Student: A tyrosine sits midway along the helical face of this target, a WXG100 family type VII secretion target from Eubacteriales. An 89-residue minibinder lies across it.

The target is: MSEIKVIKNGLTDYKACVKKVEDKFSELEQVESSLRKRLQNKEWQGKSRDKCEIMLTLTAAYKRKIKEILDEMDRKEQELQKNVSDFTWKSAAVKSL

The starting binder is: MEEEEEEEVEEIMEELEAISKEIKKTVEENINELEEEEDETDDKGDDEDEIPPVVKILLKVLLAIIEIIEMFKIIRGIIRIIEEVKRNL

This is the structural model for those sequences.
Amino acid sequence: MSEIKVIKNGLTDYKACVKKVEDKFSELEQVESSLRKRLQNKEWQGKSRDKCEIMLTLTAAYKRKIKEILDEMDRKEQELQKNVSDFTWKSAAVKSL
Amino acid sequence: MEEEEEEEVEEIMEELEAISKEIKKTVEENINELEEEEDETDDKGDDEDEIPPVVKILLKVLLAIIEIIEMFKIIRGIIRIIEEVKRNL
Repeated sequence: MSEIKVIKNGLTDYKACVKKVEDKFSELEQVESSLRKRLQNKEWQGKSRDKCEIMLTLTAAYKRKIKEILDEMDRKEQELQKNVSDFTWKSAAVKSL
Repeated sequence: MEEEEEEEVEEIMEELEAISKEIKKTVEENINELEEEEDETDDKGDDEDEIPPVVKILLKVLLAIIEIIEMFKIIRGIIRIIEEVKRNL
């Protein structure tokens, strides 16, 4: 019983953390859009512009990796939910025997 | 969740940390060079918006990435606890 409660609480915390990651992902997209708009200003030239372009490239790569992780975490959450349900069912069946 | 799945999550976290290190290095290098370009001339009236706003933007990117990595570390810890409890059932 207490083990199932620990798992259920863990799944709740897991979902909260994923939500926070999604929120930060959205913030990162807004910052990236601002950087991209600044890079389109052809009057901006120099080392600062070149470094900002490098940072935009790194940020885009990071966003792609974050998206892959979020997709994988969604699949893992579904598997964890199923495993919790299977354990609860098996425990109830054993007790009734 | 099999042990192979835990290894895949850890590999992904390692890749995120490697990318984060590169971003942090790039931000730190940009800050140093921006300080060098601002030299001694006190041009508080200088309207080089890209220097102050660009630095703020780069710092916000770095902070967001660090927070995301910390949240993934928390997620990894939660998964490990759940799997450990599962094995002891």

How do they meet?

Tutor: That tyrosine, target Y62, lies against both binder helices. The first helix runs along target M55, L58 and I69, while the second reaches from W44 past L28 and V21 to Y14 and I7. All structures and outcomes here are model predictions, and experiments might show something different. The reference is the best design so far, initially the starting binder.

Student: In the first trial, how do the binder changes L34E and E83P affect recognition of the target?

Tutor: Predicted recognition suffers. Binder L34 rests on target S48 and E83 grazes target L80, but the variant has no reliable pose. Either the new charge or a proline disrupting the second helix could be responsible.

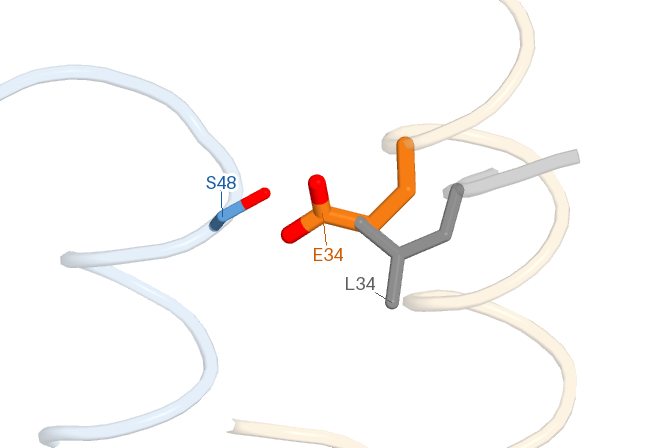
L34E near target S48, laid onto the earlier pose, with the old side chain gray, the new one orange and target residues blue. The close-ups each come from a single predicted structure, whose polar contacts are dashed; the text follows the consensus of the predictions, so the two can differ.

Student: Would I79K tighten or loosen the grip?

Tutor: Loosen it, the model says. Binder I79 packs against target Y14, and with lysine no dependable pose emerges. This is the only change, so the position probably needs a nonpolar side chain to cover the ring.

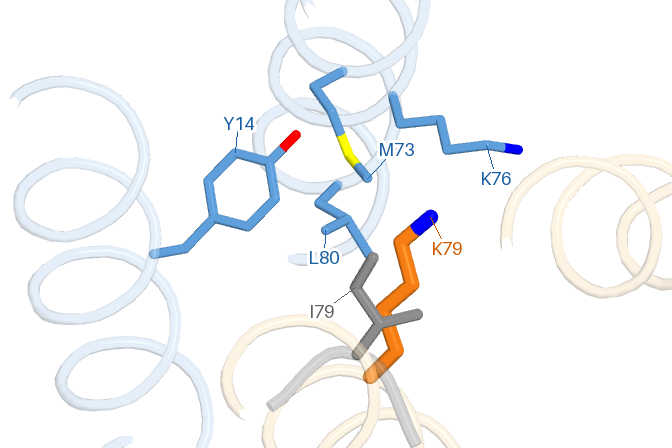
I79K laid onto the earlier pose, with target Y14, M73, K76 and L80.

Student: How is binding affected by I19K with E33F?

Tutor: Negatively, in the prediction. Binder I19 packs on target Y62, and E33 forms a salt bridge with target K51. The variant cannot be placed confidently. Putting charge against the ring and removing an ion pair are both plausible costs.

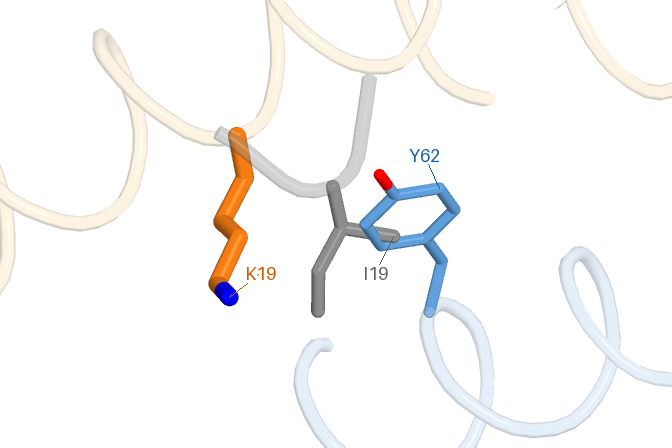
I19K beside target Y62.

Student: A quick check on E37P with I68L: gain, loss or wash?

Tutor: A predicted loss. Binder E37, in the loop, hydrogen-bonds to target S48, while I68 lies against target K24 and I66. The new pose is uncertain. Proline cannot make that side-chain bond and leucine branches differently, but their effects are inseparable here.

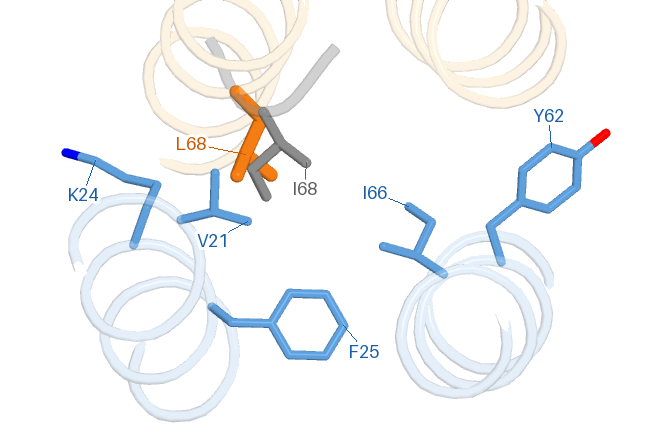
I68L among target V21, K24, F25, Y62 and I66.

Student: Is E22K with I65A an upgrade?

Tutor: No, a computed downgrade. Binder E22 only brushes target L58, whereas I65 packs on target Y62 and hydrogen-bonds to it through the backbone. No trustworthy pose remains. Alanine may leave the ring poorly covered, though the charge reversal could also matter.

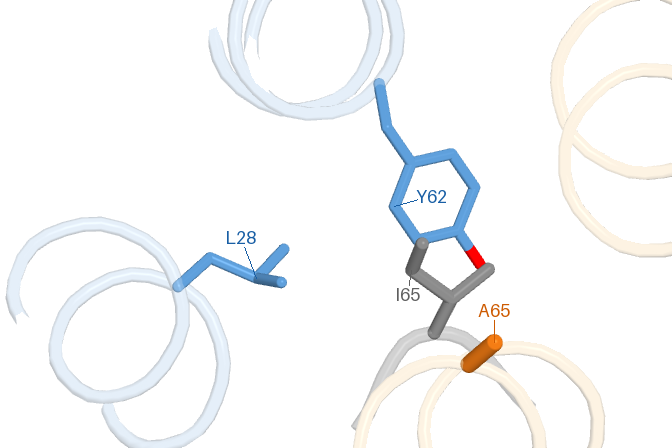
I65A with target L28 and Y62.

Student: Is the I23A and K86M variant a stronger or weaker binder than the reference?

Tutor: Neither, it is predicted to be about on par. Shrinking binder I23 gives up target M55 and L58 but keeps Y62. Binder K86 hardly reaches target N83, whereas methionine settles against I7, N83 and V84. A loss and a gain may cancel. The starting binder stays the reference.

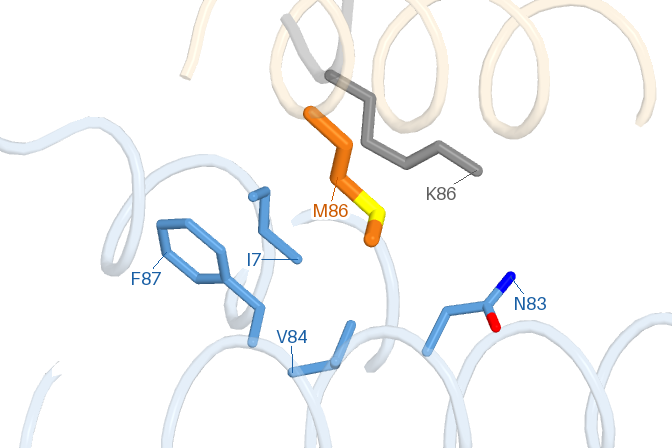
K86M with target I7, N83, V84 and F87.

Student: What do F72L and I78L do for recognition?

Tutor: It looks essentially the same in the model. Binder L72 keeps target V21 and M73 and trades I69 for L70. Binder L78 keeps target D13 and Y14 but loses G10. Both positions stay hydrophobic, which may be why the pair is tolerated. Neither is adopted.

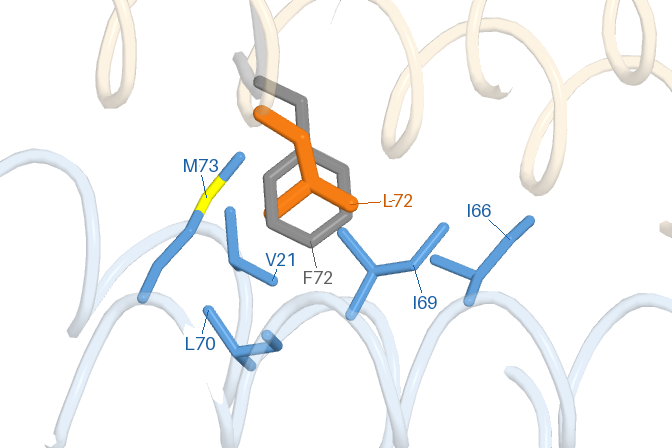
F72L among target V21, I66, I69, L70 and M73.

Student: Would I23L with I78F tighten or loosen the grip?

Tutor: The prediction is a looser grip. Binder I23 normally spans target M55, L58 and Y62, and I78 lies over target G10, D13 and Y14. The variant finds no convincing pose. A ring may be too bulky where the helices approach at that glycine, although L23 could equally fit badly.

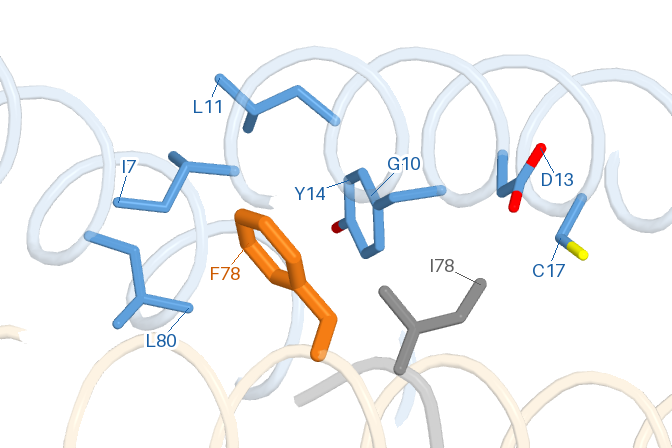
I78F with target G10, D13, Y14 and their neighbours.

Student: How is binding affected by I12E with K86M?

Tutor: Positively, by prediction. Binder M86, replacing a lysine that scarcely touches the target, packs on target I7, N83, V84 and F87. Position 12 loses its packing on target I69 and brings a negative charge near target E72, which hardly looks helpful. Methionine seems the likelier contributor, though it is never tested alone. Both changes enter the reference.

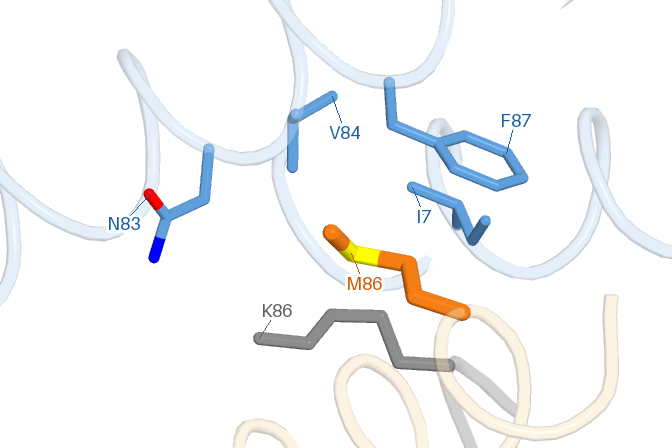
K86M beside target I7, N83, V84 and F87.

Student: And V61H: gain, loss or wash?

Tutor: A computed loss. Like the valine, binder H61 touches target L28, V31 and T59, and it adds a hydrogen bond to T59. Elsewhere, binder L34 loses target K51 and binder L58 loses target C52. I infer that a larger, polar ring suits this mostly nonpolar patch poorly, even with an extra bond.

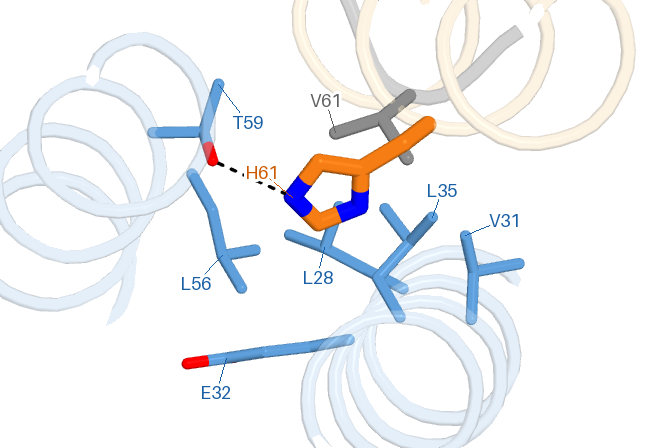
V61H with target L28, V31, T59 and nearby residues.

Student: Is L16Y with L34Q an upgrade?

Tutor: No, the model makes it a downgrade. Binder Y16 keeps target I69 and adds K65 and Y62, including a backbone hydrogen bond to Y62. Binder Q34 gives up leucine's contact with target K51 and finds no lasting replacement. That loss may outweigh the additions, or tyrosine may fit less well than its contacts suggest.

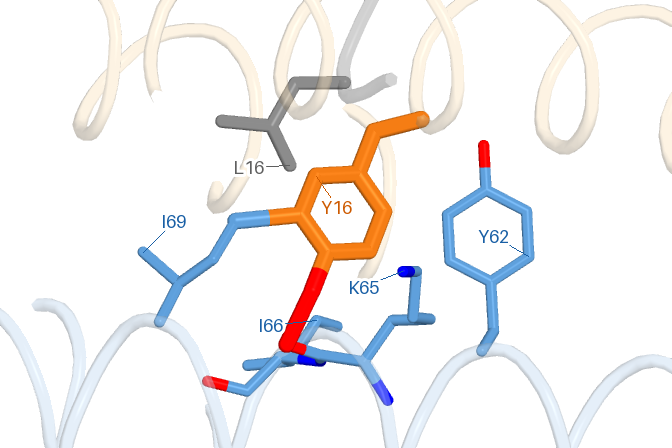
L16Y with target Y62, K65, I66 and I69.

Student: Is the E22D and I81A variant stronger or weaker than the reference?

Tutor: About level, as modelled. Binder E22 now hydrogen-bonds to target Y62, and the shorter aspartate keeps only the packing. Binder I81 just skims target V6, and alanine loses that touch. Both lost contacts seem dispensable, and the reference is unchanged.

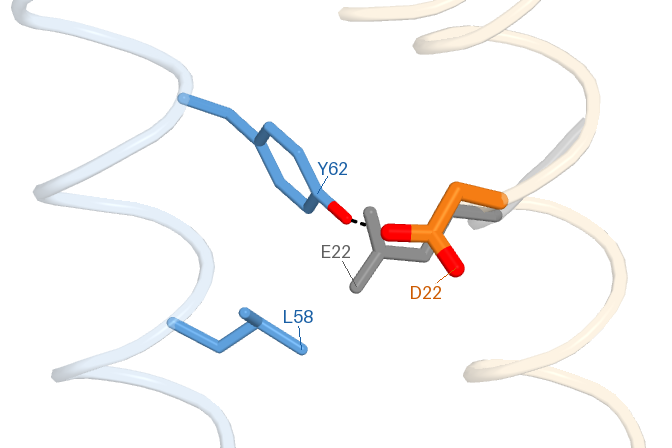
E22D near target L58 and Y62.

Student: What effect do E37D and I75A have on recognition?

Tutor: Predicted recognition improves. Binder position 37 grazes target S48 with either acid. Binder I75 touches target Y14, C17, V18 and M73, while alanine keeps only Y14. Meanwhile, binder L16 gains target Y62 and K65, and binder I23 gains target L58. Less bulk at 75 may let the helices seat better, though the pairing prevents firm credit. Both changes are carried forward.

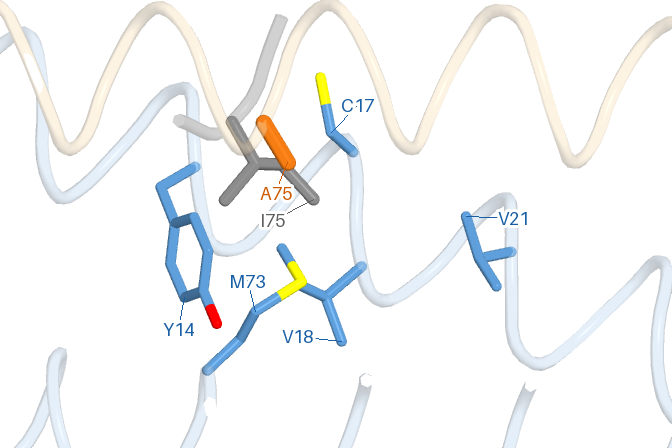
I75A with target Y14, C17, V18, V21 and M73.

Student: Would E29P with V61I tighten or loosen the grip?

Tutor: Loosen it, according to the model. Binder P29 loses glutamate's faint contact with target K51. Binder I61 keeps target L28 and V31 but trades M55 for T59, and the recently gained contacts of binder L16 and I23 disappear. Proline may distort the first helix, or isoleucine, larger than valine just as histidine is, may crowd the site.

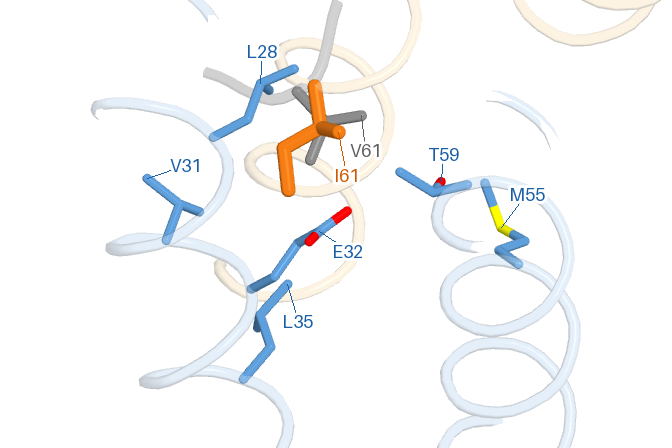
V61I among target L28, V31, M55 and T59.

Student: How is binding affected by E22Y with L34N?

Tutor: Negatively, in the computed complex. Binder Y22 lies on target L58, as glutamate does in the reference. Binder N34 leaves target S48 and only brushes K51, while binder T26 and V27 both lose target M55. Each polar replacement of L34 so far has accompanied a setback, which hints that leucine helps seat this end, though a second change is always present.

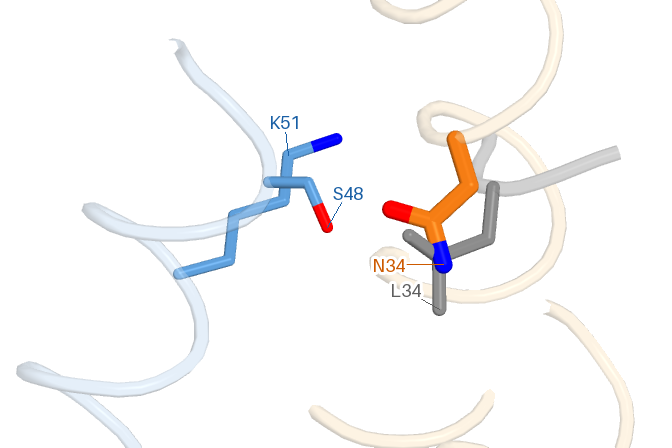
L34N near target S48 and K51, with the old binder laid onto the new pose.

Student: P53E, then: gain, loss or wash?

Tutor: A predicted gain. Binder P53, near the start of the second helix, is barely in reach of target R38, whereas glutamate packs against it. Binder N30 also gains a hydrogen bond to target S48, though binder I51 and V54 lose R38. An acid beside arginine is reasonable chemistry, but E53 shows no salt bridge, so replacing the rigid proline may matter too. This becomes the reference.

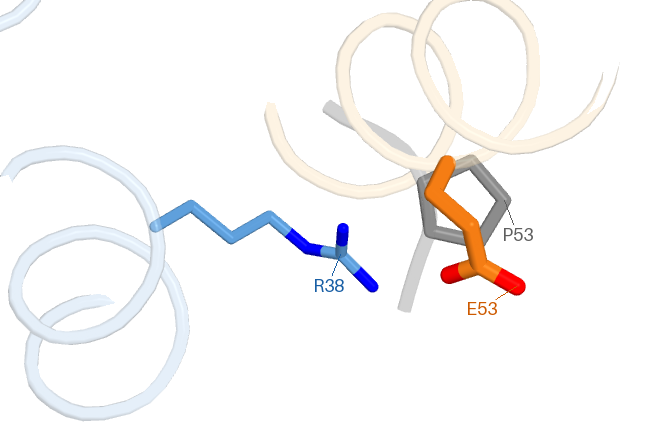
P53E beside target R38.

Student: Is K44E an upgrade?

Tutor: No, more of a sidegrade in the prediction. Neither lysine nor glutamate at this binder loop position holds a steady target contact, which probably explains why reversing the charge matters so little. The reference keeps lysine.

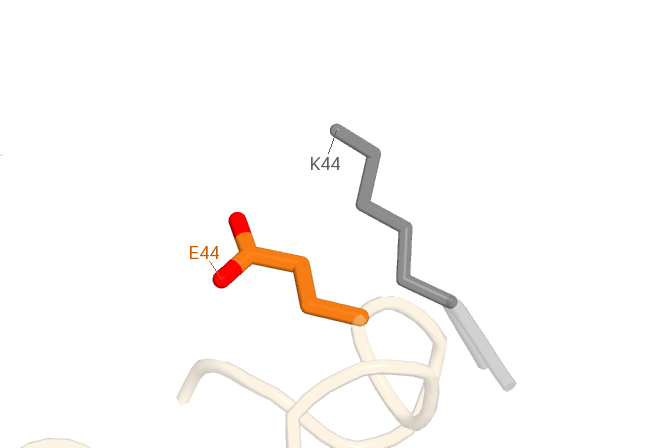
K44E, with the old binder laid onto the new pose and no target residue close enough to draw.

Student: Is the V61H and F72N variant stronger or weaker than the reference?

Tutor: Predicted to be far weaker. Binder V61 sits on target L28, V31 and M55, and F72 on target I66, I69, L70 and M73. The variant has no credible pose. Histidine is already unfavourable alone in an earlier reference, and asparagine probably adds the cost of placing an amide against a greasy surface.

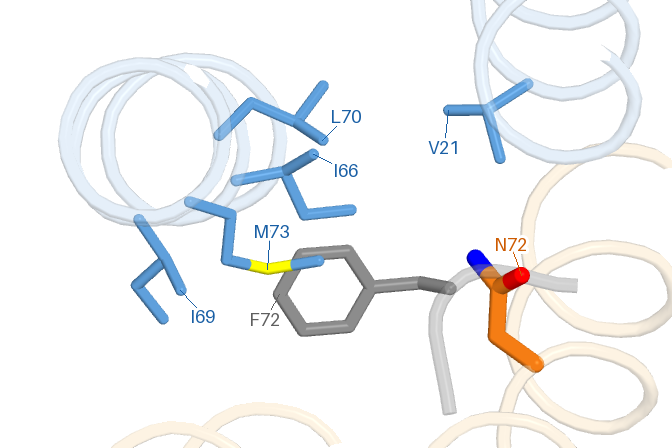
F72N laid onto the earlier pose, with target V21, I66, I69, L70 and M73.

Student: How do D46L and V85I affect recognition?

Tutor: Recognition improves in the model. Binder D46 has no stable contact, but leucine packs on target W44. Nearby, binder D43 gains a hydrogen bond to that tryptophan and packs on it and on target Q45. Binder I85 keeps valine's contact with target I7 and loses E3. The newly engaged loop is the more plausible explanation, although neither change is isolated. Both are kept.

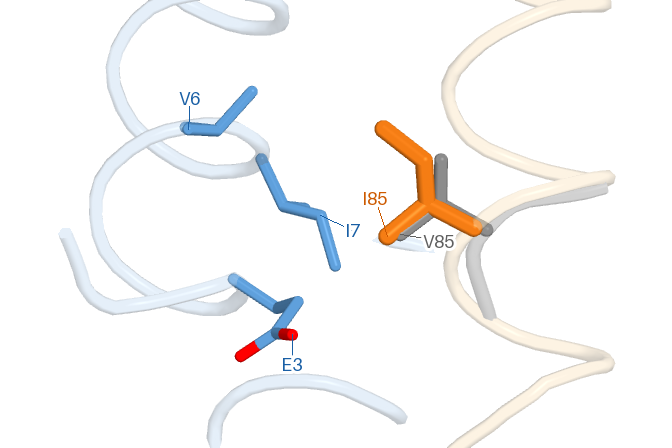
V85I with target E3, V6 and I7.

Student: Which design comes out best overall?

Tutor: This last one, which is predicted to be far better than the start and has a confidently modelled interface. It carries I12E, E37D, D46L, P53E, I75A, V85I and K86M.

Its sequence is: MEEEEEEEVEEEMEELEAISKEIKKTVEENINELEEDEDETDDKGLDEDEIPEVVKILLKVLLAIIEIIEMFKIARGIIRIIEEIMRNL

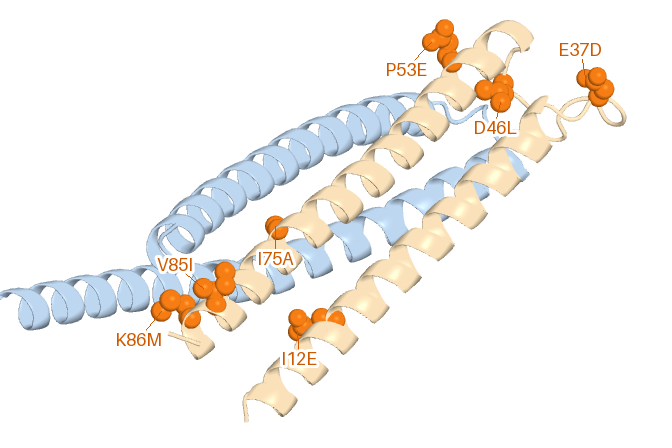
The final complex, with the target pale blue, the binder pale orange and side chains that differ from the start as orange spheres.

Student: So what does this target want from a binder?

Tutor: The predictions favor a long hydrophobic surface with closely matched side-chain sizes. Binder L16, I19, I23, I65 and I68 surround target Y62. Binder position 72 suits phenylalanine or leucine against target L70 and M73, and compact V61 suits target L28. At target Y14, the favored arrangement is a small residue at binder 75 beside aliphatic ones at 78 and 79.

Toward the ends, they favor binder M86 against target I7 and N83, binder L46 on target W44, and leucine retained at binder 34. Polar groups line the edges, where binder E15, E29, E50 and E67 pair with target K65, K51, R38 and K24, respectively, and binder N30 and D43 hydrogen-bond around target S48. Glutamate is also preferred to proline at binder 53.

The clearest things to avoid are lysine at binder 79 and histidine at 61. Paired changes also caution against polar residues at 19, 34 and 72, a bulky ring at 78, and new prolines within the helices. Extra contacts alone do not ensure better predicted binding, since the fit along the whole face seems to count for more.